Target, a DUF4440 domain-containing protein from a Flavobacteriaceae bacterium: MFQSQFIFLFILFGLQMQAQTFQKDSLALVSVLQAQEKAWNAYDIDTFMEGYWKSPNLVFCGSGGPVYGWNATKKRYKQAYDNQEKMGKLQFTILNVHALTNNVMQLIGRFQLSRKPKNTSGYFTLLWKRIDGEWKIVSDHTSASS

Starting antibody Fv: VH: QVQLTESGPGLVAPSQSLSITCTVSGFSLGNFPVHWVRQPPGKGLEWLVVILGGGLTSYNSALKSRLSISKDNSKSQVFLKMNSLQTDDTAMYYCARLDFDEYWGQGTTLTVSS VL: DIELTQSPATLSVTPGDSVSLSCRASQSVSSRLHWYQQKSHESPRLLIKYASTLESGIPSRFSGSGSGTDFTLSINSVETEDFGMYFCQQNSLLTYTFGGGTKLEIK

Modelled complex:
């Protein structure tokens, strides 16, 4: 029924489609991060929070330990960054993107927050899920450098 | 110390292909993006391509059909290939790390001439 | 791709003068606009990142301003080591663009 040549051609086509999907999904994650950066730099934490999964199951973990849920995470951001001087100017750098499954991706990045008297920088790991056709951050672990 | 060092053929005939190598030290290629940028003599800088730590690539759209980038993390090397060289591809070619802390190689000159 | 247009192409000044260099983007880049200096026979050197943030080790006579499409690099009281080329650069969606440059030369 199947000839080796036809099976080989289907495998090669499937591998090519997977590579195109990885590139497309990776760029979609980058696009979400750029929208977050733009929102932060417009001092718009509400729009910044749209990149995150709106769920009680969202996990954000910084130096103060884990925060569970979208509402609690937004509250922490608004409390920690309650004026424009504290918010400063945010720049992301994306270092790695890996597909864990068709619907789950991991991203490693670096942030710099330019503000007086001292810039803050650090690294983050983001776990992403495709939820209702959109990529959302479901877990965020962020640490600051000195 | 973070360092990037370019090496290439120096002189290449038109219609041939360029292959240049960026050798890095002081950081892991699996963790940071590396860029290629060129500068024709007496002219400005032209960004060519980036490869991210995980392998995601993005190309200058005007040159994408002639460019490819790859790397070997175990050798700490990034490779730039450019096909169908013409005399206006004559330039200094730099590899660079362009994040919050900027690092440039010293560049390698490519001359495309008969 | 986003184009960056720098003006003037050449600026001839005497040390001690104050100058402004212009960079205009073909579409908004928000604040993701950076400034580089390049001296003869050297690699480019970052001066200003994110429109207005001075890079560590860069003298305070350099400053940057602007957002969206119009950006300015200012040098207050030009010194002899400041002569050279100046480039603006943006990065958006992993795509970098450099401006054509402004040559700052001694009058």
């Amino acid at each position: 029924m199947f000839q080796s040549q036809f099976i080989f051609l289907f495998i090669l086509f499937g591998l090519q489609m997977q590579a195109q999907t990885f590139q497309k999904d990776s760029l979609a994650l980058v696009s979400v991060l750029q929208a977050q950066e733009k929102a932060w730099n417009a001092y718009d934490i509400d729009t910044f929070m749209e990149g995150y999964w709106k769920s009680p199951n969202l996990v954000f973990c910084g130096s103060g330990g884990p925060v569970y849920g979208w509402n609690a995470t937004k509250k922490r951001y608004k409390q920690a960054y309650d004026n424009q001087e504290k918010m400063g100017k945010l720049q992301f750098t994306i270092l790695n993107v890996h597909a864990l499954t068709n619907n789950v991706m991991q991203l490693i990045g670096r942030f710099q927050l330019s503000r007086k008297p001292k810039n803050t920088s650090g690294y983050f790991t983001l776990l992403w899920k495709r939820i209702d056709g959109e990529w959302k951050i479901v877990s965020d672990h962020t640490s600051a450098s000195s | 110390q973070v360092q990037l060092t370019e090496s290439g053929p120096g002189l290449v005939a038109p219609s041939q292909s360029l292959s240049i190598t960026c050798t890095v030290s002081g950081f892991s290629l699996g963790n940071f993006p590396v860029h290629w940028v060129r500068q024709p003599p007496g002219k400005g800088l032209e960004w060519l391509v980036v490869i991210l730590g995980g392998g995601l690539t993005s190309y200058n759209s005007a040159l994408k059909s002639r460019l490819s980038i790859s790397k070997d993390n175990s050798k700490s090397q990034v490779f730039l290939k450019m096909n169908s060289l013409q005399t206006d591809d004559t330039a200094m070619y730099y590899c660079a790390r362009l994040d919050f802390d900027e690092y440039w190689g010293q560049g390698t000159t490519l001359t495309v001439s008969s | 791709d986003i184009e960056l247009t720098q003006s003037p192409a050449t600026l001839s000044v005497t040390p001690g003068d104050s100058v402004s260099l212009s960079c205009r983007a073909s579409q908004s880049v928000s604040s993701r606009l950076h400034w580089y200096q390049q001296k003869s026979h050297e690699s480019p050197r970052l001066l200003i990142k994110y429109a207005s943030t001075l890079e560590s080790g860069i003298p305070s006579r350099f400053s940057g301003s602007g957002s969206g499409t119009d950006f300015t690099l200012s040098i207050n009281s030009v010194e002899t080591e400041d002569f050279g080329m100046y480039f603006c650069q943006q990065n958006s969606l992993l795509t970098y663009t450099f401006g054509g440059g402004t040559k700052l030369e001694i009058k």

The site combines a helix, which presents Gln23, Val30, Gln34 and Glu37, with neighboring strands that carry Gln91 to Asn96 and Arg110 to Gln112. VH lies mainly along the strands, with its CDR-H2 reaching the helix near Gln23, while VL meets the helix farther along and also touches Gln91. Antibody residues are marked VH or VL and numbered sequentially along each chain, and unmarked residues are the target's. All the structures and effects on binding described here are computed predictions, not laboratory measurements.

If VH G53F is introduced, binding is predicted to stay about the same. In CDR-H2, VH Gly53 makes a main-chain to main-chain hydrogen bond with Leu95. The phenylalanine gives that up and rests against Asn96, perhaps an even trade of a polar bond for buried surface. The starting design stays in place.

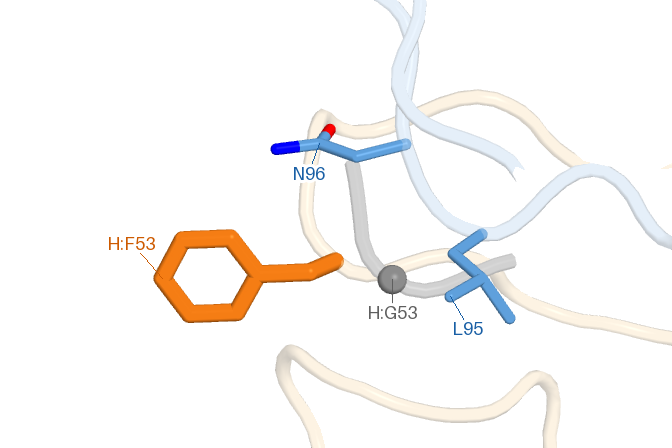
VH G53F beside Leu95 and Asn96, with the old side chain gray, the new one orange and target residues blue, as in all the close-ups. Dashes in these pictures mark polar contacts in a single prediction; some don't hold up in repeat predictions, and the text doesn't count them.

On this prediction, VH G54P would make binding weaker. The backbone of VH Gly54 hydrogen-bonds to Asn96, whereas proline simply leans on Asn96 and Val97. Proline has no amide hydrogen and restricts the backbone, which probably suits this turn poorly. VH Arg97 also ends up near the like-charged Arg110.

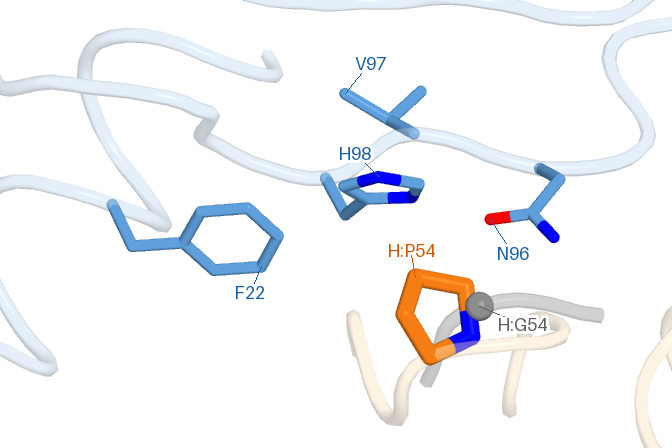
VH G54P with Phe22, Asn96, Val97 and His98.

With VH P33T, the modelled interaction is essentially unaffected. VH Pro33, in CDR-H1, sits against Leu95, while threonine only grazes Thr93 and Ile94. The Fv settles differently, losing the backbone bond from VH Thr57 to Gln23 but bringing VH Leu52 and VH Gly54 onto Leu95, which may compensate. The substitution is not kept.

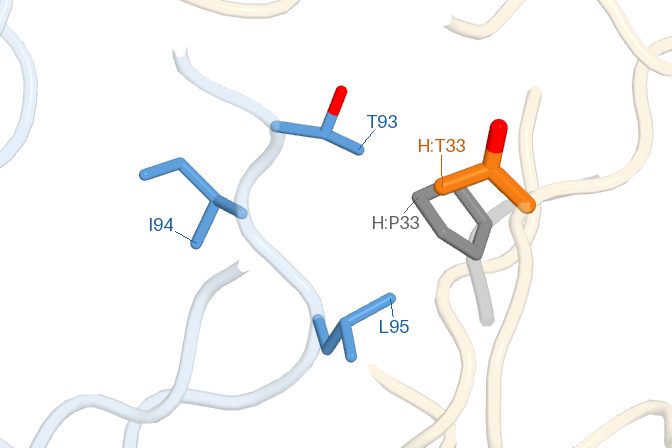
VH P33T with Thr93, Ile94 and Leu95.

If VH Gly53 becomes methionine, G53M, binding is expected to weaken. The main-chain bond to Leu95 gives way to side-chain contact with Leu95 and Asn96, and the Fv moves on the target. Phenylalanine loses the same bond at no apparent cost, so that loss alone cannot be the explanation. Accommodating the methionine may require a less favorable placement overall.

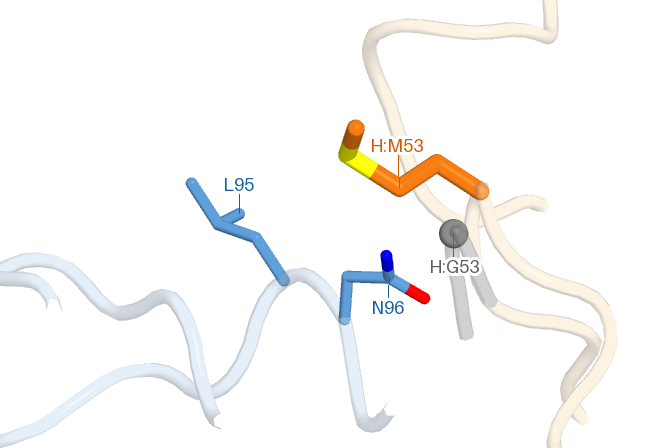
VH G53M with Leu95 and Asn96.

Together, VL S31W, L93F and L94A would weaken predicted binding. In CDR-L1, the tryptophan reaches Glu37, where serine had no consistent partner. In CDR-L3, however, VL Phe93 only brushes Gln34, losing the leucine's packing and backbone bond there, and VL Ala94 no longer reaches Val30. A looser hold on the helix is a plausible cause, though the three effects cannot be separated.

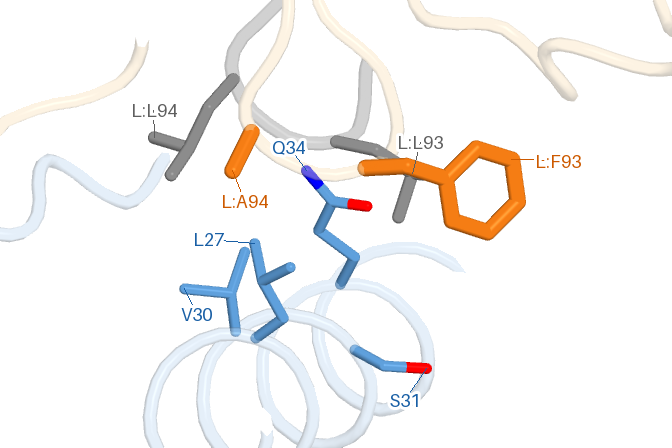
VL L93F and L94A with the target's Leu27, Val30, Ser31 and Gln34.

The predicted interaction between the target and the VL S92D variant benefits. VL Ser92 hardly meets Gln34, but the aspartate hydrogen-bonds to it through its backbone. Next door, VL Leu93 gains contact with Val30 and Phe92, and VH Leu52 closes on Leu95. With no salt bridge from the new carboxylate, the gain seems to come from better seating of CDR-L3. This becomes the best design so far.

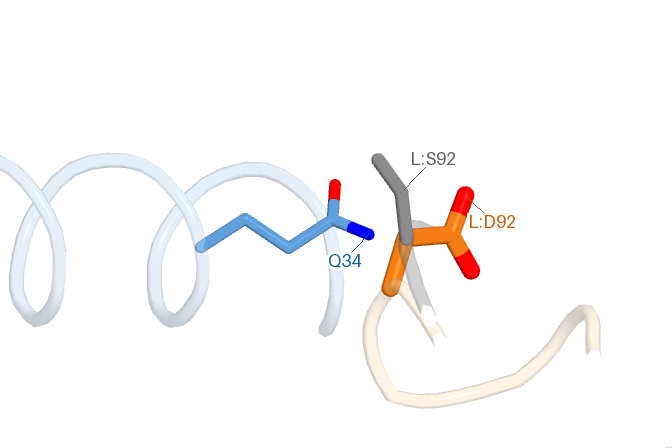
VL S92D with Gln34.

If VH P33T is introduced on this new background, predicted binding weakens. Threonine again makes only glancing contact, now with Ile94 and Leu95. VH Phe32 leaves Leu95, and VH Leu56 and VH Thr57 both let go of Gln23. The compensating contacts seen earlier are not gained here, which may be why the same substitution now has a cost.

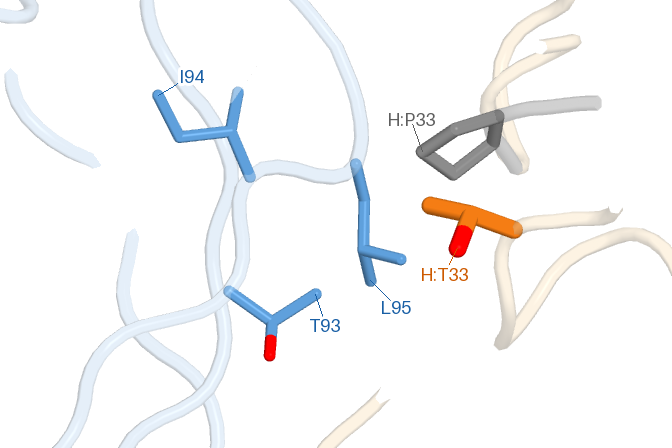
VH P33T in the VL Asp92 background, with Thr93, Ile94 and Leu95.

On this prediction, VH P33I, L56V and F100I together would make binding weaker. VH Ile33 still touches Leu95, but the shorter VH Val56 trades Gln23, Ser26 and Leu27 for Phe22. In CDR-H3, VH Ile100 keeps most of the phenylalanine's partners but loses Thr93. VH Phe32 again comes off Leu95, and VH Thr57 off Gln23. A new salt bridge from VH Asp99 to Arg110 apparently cannot offset these losses, perhaps because VH Arg97 also approaches that arginine.

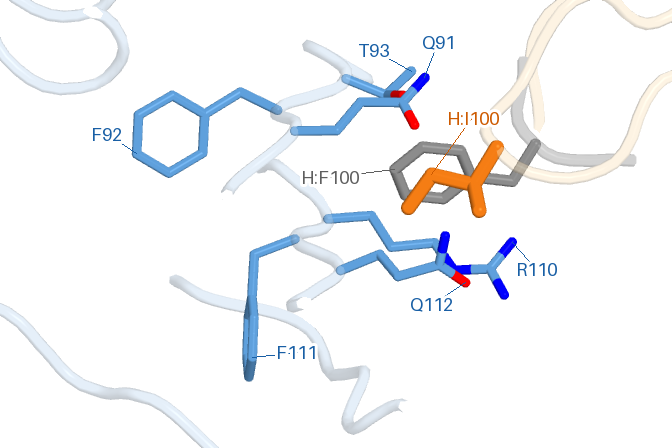
VH F100I with Gln91, Phe92, Thr93, Arg110, Phe111 and Gln112.

With VH P33Y, VL L93Y and VL L94F, the modelled interaction suffers. Locally, the aromatics look productive: VH Tyr33 retains Leu95 and hydrogen-bonds to the Ile94 backbone, VL Tyr93 gives up Leu33 but bonds to Glu37, and VL Phe94 adds Ile94 to its contact with Val30. Yet VH Phe32 loses Leu95, and VH Leu52 loses both Ile94 and Leu95. The larger rings may displace nonpolar packing that is worth more than the bonds they add.

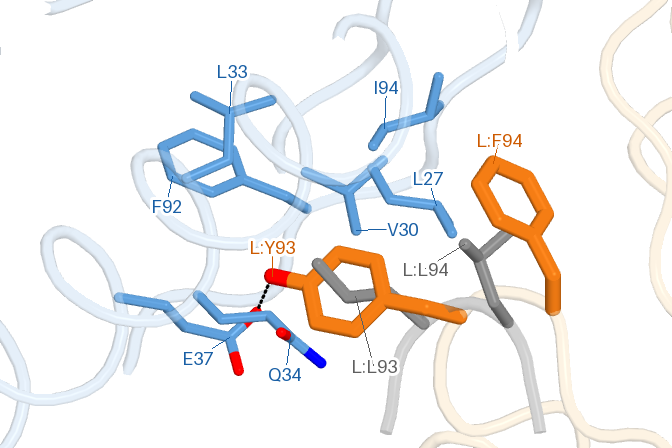
VL L93Y and L94F with Leu27, Val30, Leu33, Gln34, Glu37, Phe92 and Ile94.

If VH G30T, P33Y and F100T are combined, binding should stay about the same, by prediction. VH Thr30 keeps the glycine's backbone bond to Asn96 and adds one to His98, and VH Tyr33 takes over the proline's contact with Leu95. VH Thr100 retains only Arg110 from the phenylalanine's broad footprint. VH Phe32 and VH Gly53 release Leu95, while CDR-H2 gains backbone bonds to Asn96, so gains and losses may cancel. The VL S92D variant remains the best design so far.

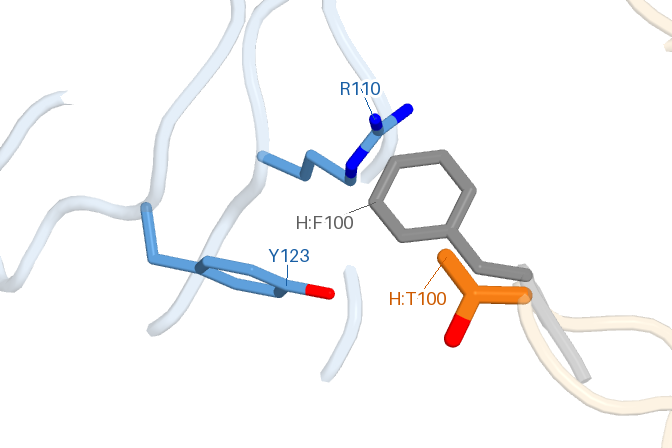
VH F100T with Arg110 and Tyr123, with the previous binder superimposed on the new pose.

VL Y50W would make little difference to predicted binding. In CDR-L2, the tyrosine lies against Gln91, and the larger indole extends to Glu37, Asn41 and Leu90. VL Lys49 gains a bond to Gln112, and both VH Asp99 and VH Arg97 approach Arg110, one attracted and the other repelled. The contacts do not make clear why the extra surface brings no advantage, and the tyrosine stays.

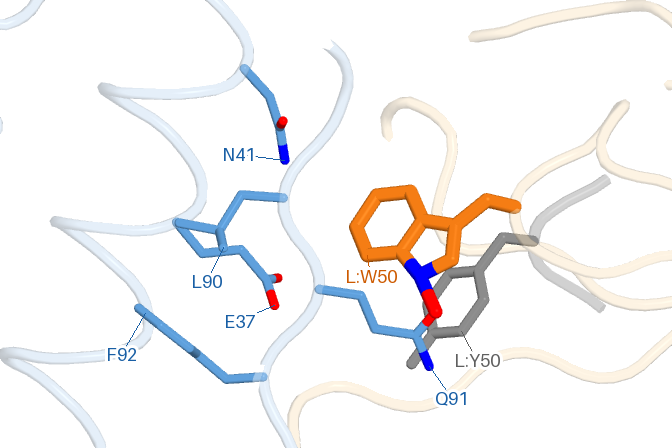
VL Y50W with Glu37, Asn41, Leu90, Gln91 and Phe92.

The interaction with the VH N31D variant is predicted to benefit. In CDR-H1, the asparagine only skims Leu95 and Asn96, whereas the aspartate makes a backbone hydrogen bond to Asn96. VH Asp99 gains contact with Leu95 and VL Tyr50 with Gln112, while VH Leu52 leaves Leu95 and VH Phe100 leaves Phe111. As with VL Asp92, the side chain may help by positioning the loop's main chain. The substitution joins VL S92D in the best design so far.

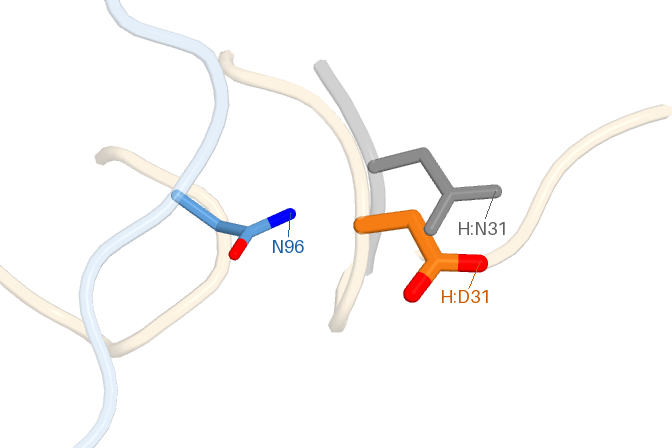
VH N31D with Asn96.

If VH F32Y is added, computed binding stays about the same. Either ring lies against Leu95, and the hydroxyl finds no partner on the target, so the shared aromatic surface is probably what matters. The phenylalanine is retained.

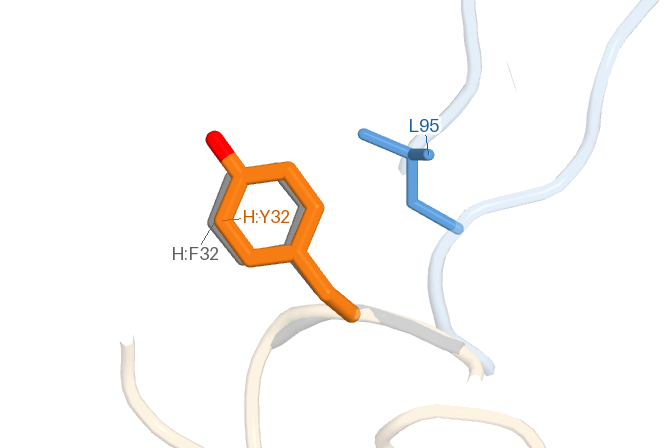
VH F32Y with Leu95.

On this prediction, VH L52F with VL S31T and N91D would make binding stronger. VH Phe52 sits on Ile94 as the leucine did, offering a broader nonpolar face. VL Thr31 hydrogen-bonds to Gln91, which the serine only grazed along with Lys89. Neither VL Asn91 nor VL Asp91 has a consistent target contact, so any effect there is presumably indirect. VL Leu94 picks up Leu27, while VH Leu56 loses Gln23. No single substitution can be given the credit, and all three are carried forward.

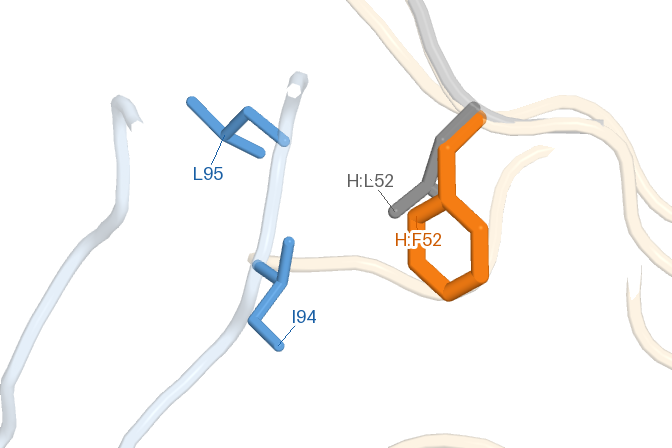
VH L52F with Ile94 and Leu95.

This is the best design overall, combining VH N31D and L52F with VL S31T, N91D and S92D. It is predicted to bind far better than the starting Fv, with a confidently modelled interface.

Final design: VH: QVQLTESGPGLVAPSQSLSITCTVSGFSLGDFPVHWVRQPPGKGLEWLVVIFGGGLTSYNSALKSRLSISKDNSKSQVFLKMNSLQTDDTAMYYCARLDFDEYWGQGTTLTVSS VL: DIELTQSPATLSVTPGDSVSLSCRASQSVSTRLHWYQQKSHESPRLLIKYASTLESGIPSRFSGSGSGTDFTLSINSVETEDFGMYFCQQDDLLTYTFGGGTKLEIK

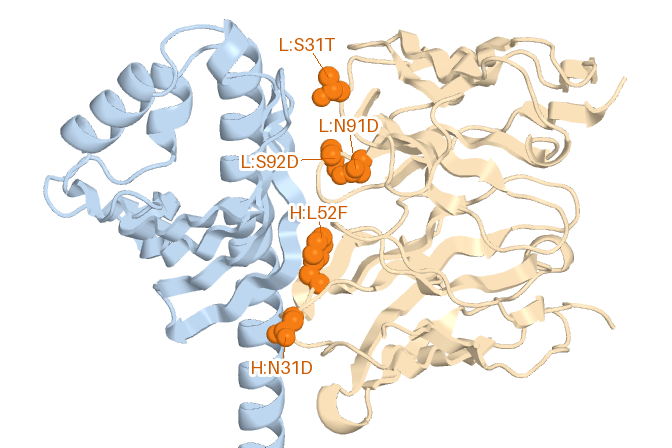
The whole final complex, with the target pale blue, the binder pale orange and side chains that differ from the start as orange spheres.

Against this target, the predictions favor nonpolar cover for Ile94 and Leu95, surrounded by backbone hydrogen bonds. That means an aromatic ring at VH 32, proline at VH 33 and a large hydrophobe at VH 52. Glycines at VH 53 and 54 let the main chain approach the strand, and aspartates at VH 31 and VL 92 go with backbone bonds to Asn96 and Gln34.

Along the helix, the favored design places leucines at VH 56, VL 93 and VL 94 over Ser26, Leu27, Val30 and Gln34, with the VH Thr57 backbone holding Gln23 and VL Arg32 pairing with Glu37. The polar strand surface takes hydroxyl groups: VL Thr31 bonds to Gln91, VL Tyr50 to Thr93, and VL Thr53 to Gln112 and Asn119. VH Phe100 covers Arg110, though a ring may not be essential there.

The predictions argue against proline at VH 54, methionine at VH 53 and, less firmly, replacing VH Pro33 or putting aromatics at VL 93 and 94, where most of the evidence comes from combined substitutions. A larger side chain that merely touches more of the target gives no reliable predicted gain, particularly if the existing packing on Ile94 and Leu95 is lost.